Scientist: The target is an archaeal lipoate--protein ligase.

Target sequence: MVNTKVELHNGSIISVQFTGDFFLHPEELIETIESSLIGKRLGDDDLAQTIDHVLQGHNAQLIGASAQDFARVIMEASQ

Starting nanobody, numbered sequentially along the chain: QVQLVESGGGLVQAGGSLRLSCAASGLSIRDYYMGWFRQAPGKEREFVAAILRSGSTYYADSVKGRFTISRDNSKNTQYLQMNSLKPEDTAVYYCAAQSYGILRGRRYESYWGQGTQVTVSS

The structures and binding effects here are model predictions, so experiments might show otherwise.

What happens with binder Arg53 to Leu and Tyr100 to Ile?

Colleague: The pair is predicted to be beneficial and becomes the current lead. In CDR2, Leu53 keeps the backbone hydrogen bond to target Asp21 and adds packing there. In CDR3, Ile100 gives up tyrosine's hydrogen bonds to the backbone of target Leu24 and Glu27 but still lies against Phe22, Leu24 and Ile30. An aliphatic side chain plausibly suits that hydrophobic patch, though either mutation could supply the gain.

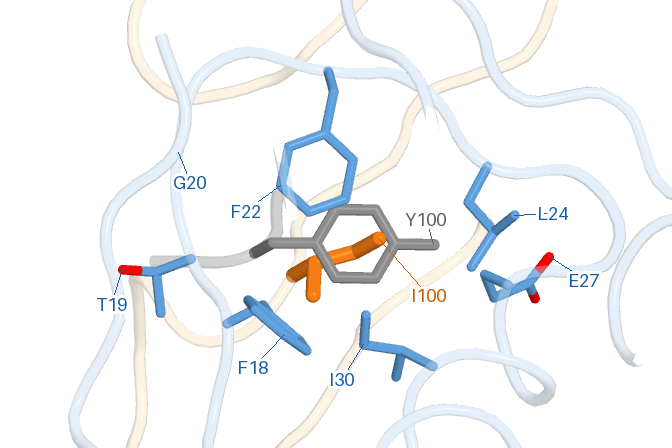
Tyr100 to Ile near target Phe22, Leu24 and Ile30, with the old side chain gray, the new one orange and target residues blue. Each close-up shows one of several predicted models, with close polar atoms joined by dashes; the discussion ignores those that don't recur across predictions.

Scientist: How about Gly101 to Gln with Arg107 to Gln, both in CDR3?

Colleague: That is predicted to be strongly deleterious, with no reliable bound structure. In the current lead, Gly101 grazes target Thr19, while Arg107 forms a salt bridge with target Glu34 and a hydrogen bond to the Phe18 backbone. Glutamine may replace those interactions poorly, or the loop may need glycine's flexibility.

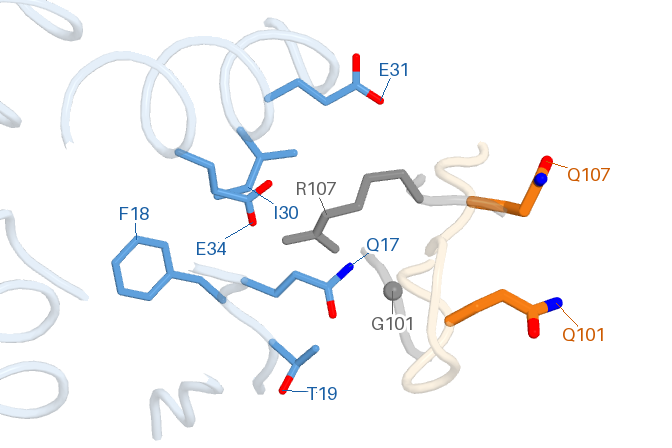
Arg107 to Gln and Gly101 to Gln, near target Phe18, Thr19 and Glu34.

Scientist: And Leu52 to Arg with Gln98 to Leu?

Colleague: The prediction is strongly deleterious, and the binder's placement becomes uncertain. Leu52 in CDR2 rests against target Asp21. Gln98 in CDR3 contacts target Phe23, Leu24 and Glu27 and hydrogen-bonds to the Leu24 backbone, which a leucine side chain cannot do. That loss may matter, but so may the arginine.

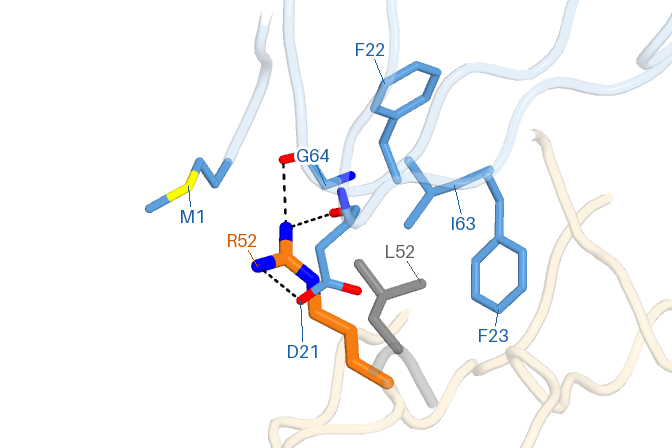
Leu52 to Arg, near target Asp21, Phe22 and Phe23.

Scientist: What about Gly35 to His and Ile102 to Phe?

Colleague: Together they are predicted to be neutral, so neither is kept. His35 in CDR1 packs against target Phe23, which glycine only brushes. In CDR3, Phe102 reaches target Gln17, whereas isoleucine skims Gly20. There seems to be room for both rings, but the extra contact brings no net gain.

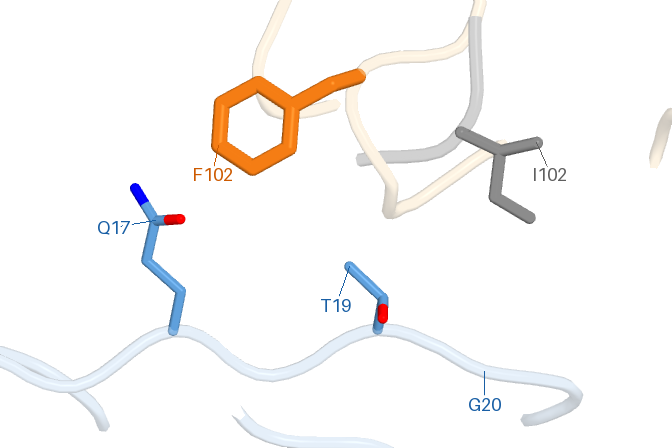
Ile102 to Phe, near target Gln17, Thr19 and Gly20.

Scientist: Suppose Arg107 to Gln is paired with Tyr108 to Asn?

Colleague: This variant is predicted to be deleterious and yields no dependable complex. Tyr108 in CDR3 lies against Glu27 and Glu28 on the target helix, and asparagine offers much less surface. With the salt bridge to target Glu34 also removed, the loop may lose its hold on that helix.

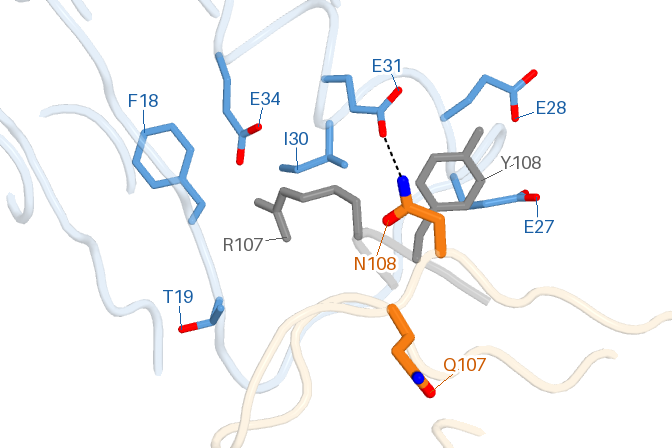
Tyr108 to Asn and Arg107 to Gln, near target Glu27, Glu28 and Glu34.

Scientist: What does Arg107 to Tyr do alone?

Colleague: It is predicted to be strongly deleterious, leaving the binding mode unresolved. In this lead, arginine lies across target Ile30 and Glu31 and pairs with Glu34. Tyrosine is uncharged and stiffer, and apparently cannot take over in these surroundings.

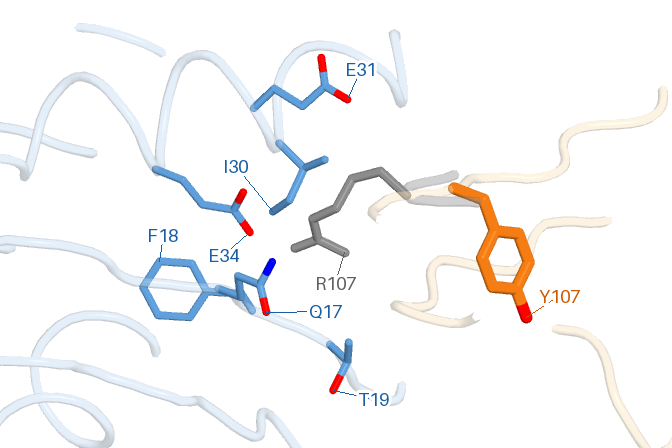
Arg107 to Tyr, near target Phe18, Ile30, Glu31 and Glu34.

Scientist: And Tyr58 to Thr with Gln98 to Tyr?

Colleague: A strongly deleterious effect is predicted, without a trustworthy bound arrangement. Tyr58 in CDR2 covers target Ile63 and Gly64, and threonine may be too short to do so. A ring at 98 could also disturb the fit beside target Leu24. The effects cannot be separated.

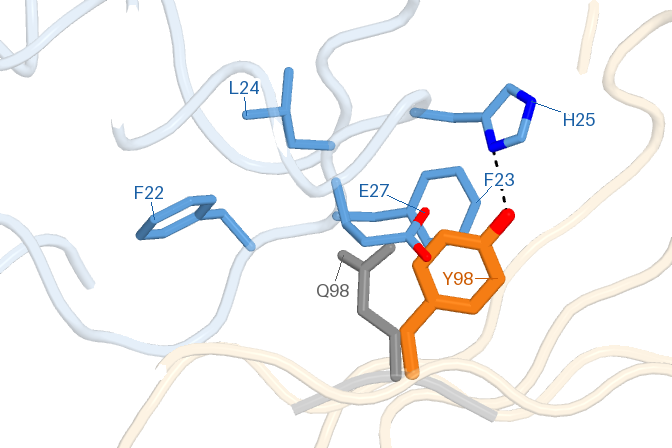
Gln98 to Tyr, near target Phe23, Leu24 and Glu27.

Scientist: What about Tyr58 to Leu with Gly101 to Asp?

Colleague: These are predicted to be strongly deleterious, with no clear docking position. Leucine is hydrophobic but lacks a flat face to lay over target Ile63 and Gly64. Asp101 also brings a negative charge toward an acidic target and restricts the loop, so either could be responsible.

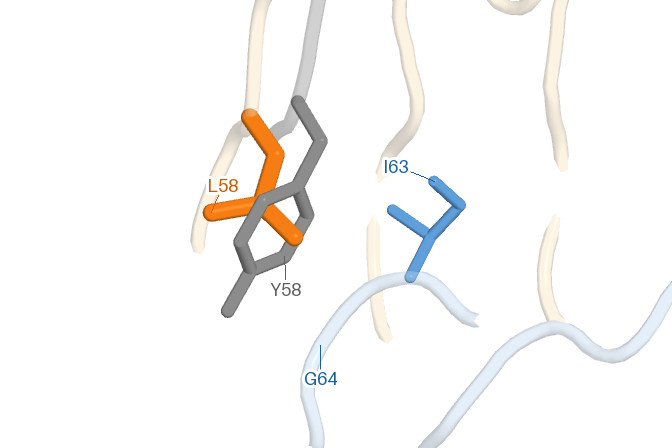
Tyr58 to Leu, near target Ile63 and Gly64.

Scientist: How does Tyr33 to Ser in CDR1 fare?

Colleague: It is predicted to be strongly beneficial and becomes the current lead. Tyrosine hydrogen-bonds to the backbone of target Gly20 and packs against Asp21, Phe22 and Phe23. Serine keeps the Phe23 contact and hydrogen-bonds to Asp21. Meanwhile, binder Ile100 gains a backbone-to-backbone hydrogen bond with target Gly20, and binder Tyr108 reaches target Ile30. Removing the ring probably lets CDR3 settle against the target strand.

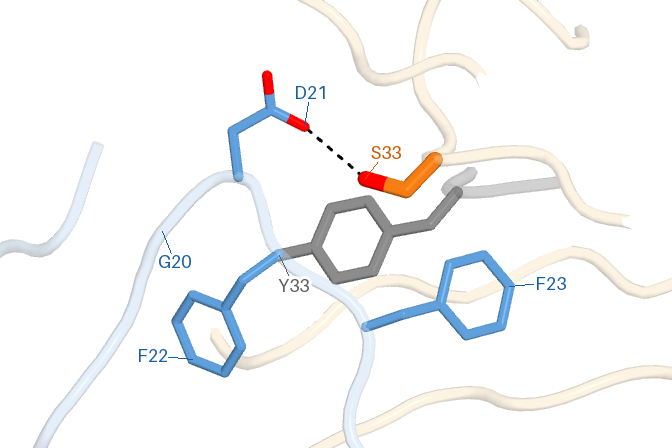
Tyr33 to Ser, near target Gly20, Asp21, Phe22 and Phe23.

Scientist: What follows from Leu53 to Arg and Ile100 to Leu?

Colleague: The predicted effect is neutral, and the lead stands. Arg53 adds a salt bridge with target Asp21 and a hydrogen bond to the Gly20 backbone. Leu100 still covers the hydrophobic patch and adds target Glu27, but loses its own backbone bond to Gly20. The gains and losses may cancel.

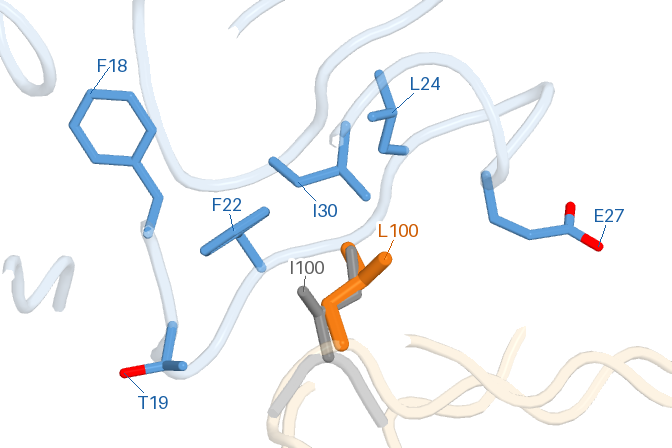
Ile100 to Leu, near target Phe22, Leu24, Glu27 and Ile30.

Scientist: And Ser33 to Tyr with Tyr58 to Ser?

Colleague: That is predicted to be strongly deleterious, and no convincing complex emerges. It restores the bulky ring near target Gly20 while removing the one over Ile63 and Gly64. The earlier lead has a defined bound structure despite Tyr33 and differs from this variant only at 58, which suggests Tyr58 matters in its own right.

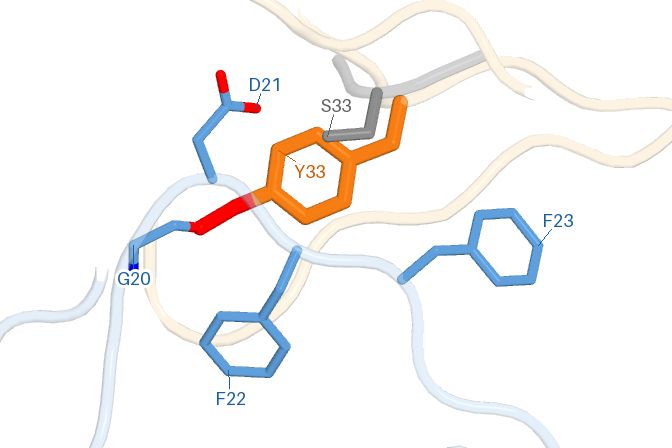
Ser33 to Tyr, near target Gly20, Asp21, Phe22 and Phe23.

Scientist: What about Leu52 to Asn with Ala96 to Leu?

Colleague: The combination is predicted to be deleterious. Asn52 hydrogen-bonds to target Asp21 but loses leucine's contact with Phe22. Leu96 in CDR3 touches target Phe23, as alanine does, but framework Phe37 loses that ring, and binder Ser54 loses its backbone bond to Asp21. Crowding around Phe23 or poorer packing at 52 could explain it.

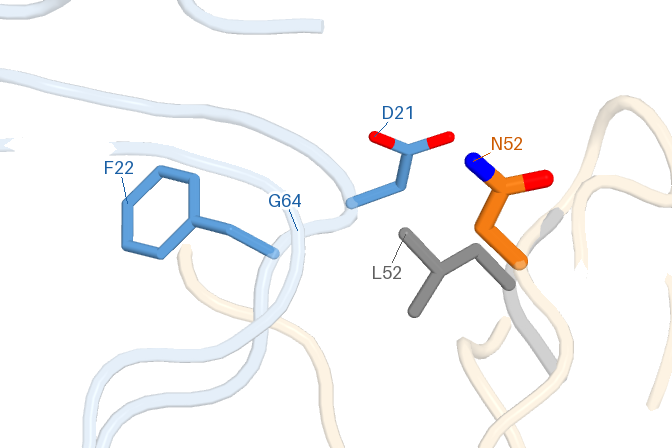
Leu52 to Asn, near target Asp21, Phe22 and Gly64.

Scientist: What if Ser33 to Ala, Leu53 to Arg, Ser99 to Asn and Arg107 to Tyr come together?

Colleague: The set is predicted to be beneficial and becomes the current lead. Ala33 only brushes the target, Arg53 keeps the contacts with target Asp21, and position 99 has no consistent contact before or after. Tyr107 preserves the bond to the target's Phe18 backbone and the packing on Gln17 and Ile30, and replaces the Glu34 salt bridge with a hydrogen bond. Its earlier deleterious prediction therefore seems to depend on context, perhaps on the bulky Tyr33. No single mutation can take the credit.

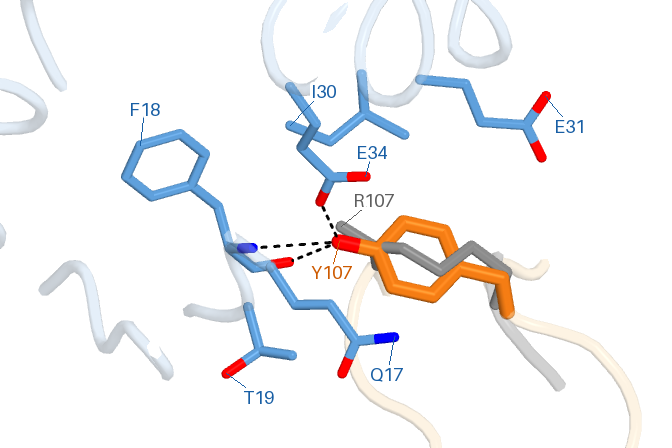
Arg107 to Tyr, near target Gln17, Phe18, Ile30 and Glu34.

Scientist: How about Ala33 to Thr, Leu52 to Phe, Tyr108 to Trp and Ser110 to Gln?

Colleague: Collectively they are predicted to be strongly deleterious. Thr33 packs against target Phe23, and Phe52 extends to Ile63 and Gly64. Trp108 hydrogen-bonds to target Glu31 but loses Ile30, while Gln110 in CDR3 loses serine's hydrogen bond to Glu27. The backbone bonds from binder Arg53 to target Asp21 and from binder Ile100 to target Gly20 also disappear, so the added bulk may push the loops out of position.

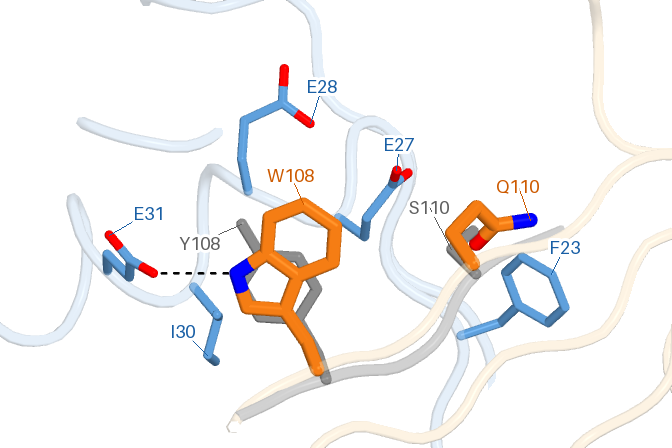
Tyr108 to Trp and Ser110 to Gln, near target Glu27, Glu28, Ile30 and Glu31.

Scientist: And Ser28 to Thr with Ile102 to Glu?

Colleague: A beneficial effect is predicted, and both pass into the current lead. Position 28 in CDR1 makes no lasting target contact either way. Ile102 only grazes target Thr19, whereas Glu102 hydrogen-bonds to Gln17. A polar partner for that amide is a plausible reason, though an indirect effect of Thr28 remains possible.

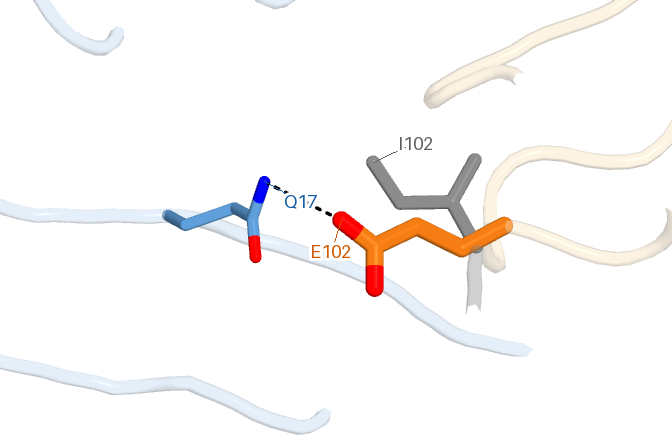
Ile102 to Glu, near target Gln17.

Scientist: What does Gln98 to Gly do?

Colleague: It is predicted to be strongly deleterious. Glycine loses the hydrogen bond to the target's Leu24 backbone and most of the contact with Phe23. Binder Glu102 and Tyr107 also lose target Gln17, and framework Phe37 loses target His25. Glutamine appears to help position the wider interface.

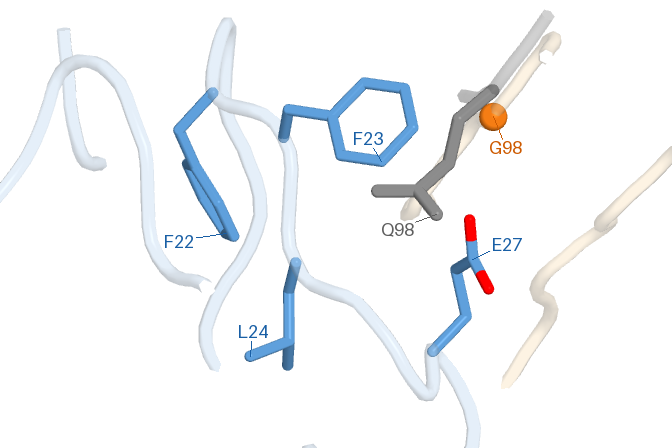
Gln98 to Gly, near target Phe23, Leu24 and Glu27.

Scientist: And Gln98 to Trp?

Colleague: That too is predicted to be strongly deleterious. Tryptophan keeps a hydrogen bond to the target's Leu24 backbone and adds packing on Phe22 and Glu27. Yet the same Gln17 and His25 contacts vanish, and binder Glu102 switches to a salt bridge with target Lys5. The hydrogen bond alone seems insufficient, so glutamine's size and shape probably matter too.

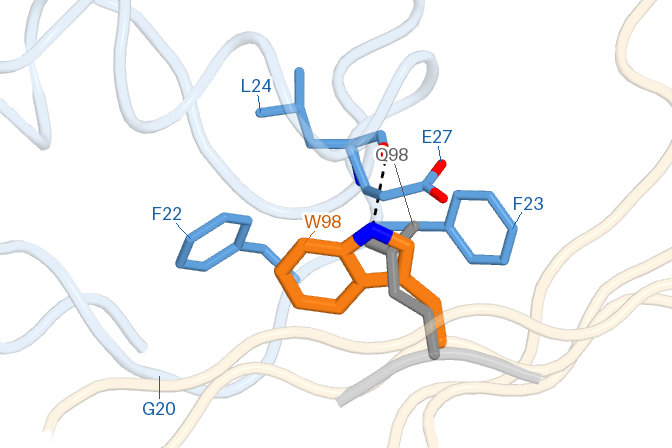
Gln98 to Trp, near target Phe22, Phe23, Leu24 and Glu27.

Scientist: What about Ile100 to Phe with Tyr107 to Arg?

Colleague: This pair is predicted to be neutral and is not kept. Phe100 retains the backbone bond to target Gly20 and spreads from Phe22 onto Leu24, Glu27 and Ile30. Arg107 restores the salt bridge with target Glu34 but packs less along the strand, and binder Tyr108 loses target Glu31. These look like comparable ways of filling the same site.

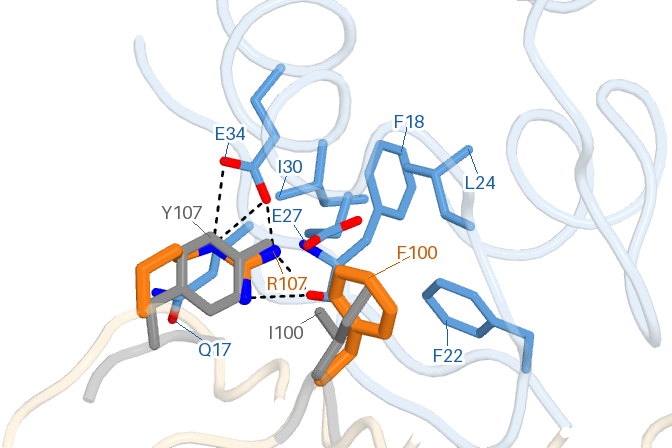
Tyr107 to Arg and Ile100 to Phe, near target Phe18, Phe22, Ile30 and Glu34.

Scientist: Which design comes out best overall?

Colleague: The current lead, which has a confidently modelled interface and is predicted to bind far better than the start. It carries Ser28 to Thr, Tyr33 to Ala, Ser99 to Asn, Tyr100 to Ile, Ile102 to Glu and Arg107 to Tyr, with position 53 back at arginine.

Final sequence: QVQLVESGGGLVQAGGSLRLSCAASGLTIRDYAMGWFRQAPGKEREFVAAILRSGSTYYADSVKGRFTISRDNSKNTQYLQMNSLKPEDTAVYYCAAQNIGELRGRYYESYWGQGTQVTVSS

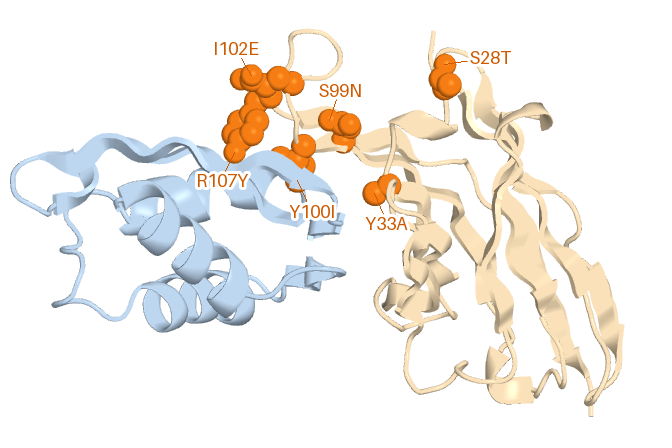
The final complex, with the target pale blue, the binder pale orange and side chains that differ from the start as orange spheres.

Scientist: So what does this target want from a binder?

Colleague: The predictions favor a close fit along the target from Gln17 to His25, with hydrogen bonds to the backbone of Phe18, Gly20 and Leu24. On the binder, that means a small residue at 33, glutamine at 98 and a hydrophobic side chain at 100 against target Phe22. Binder Leu52 and Arg53 meet target Asp21, Glu102 partners target Gln17, and Tyr58 covers target Ile63 and Gly64. Along the target's acidic helix, the predictions favor Tyr108 and, depending on the rest of the binder, tyrosine or arginine at 107 to bridge Phe18 and Glu34.

They disfavor bulk at 33, replacing Gln98 and shrinking Tyr58. Changes at 52, 96, 101 and 108 also warrant caution, though those appear only in combinations. Extra contact is not expected to help when it displaces the loops from the target's backbone.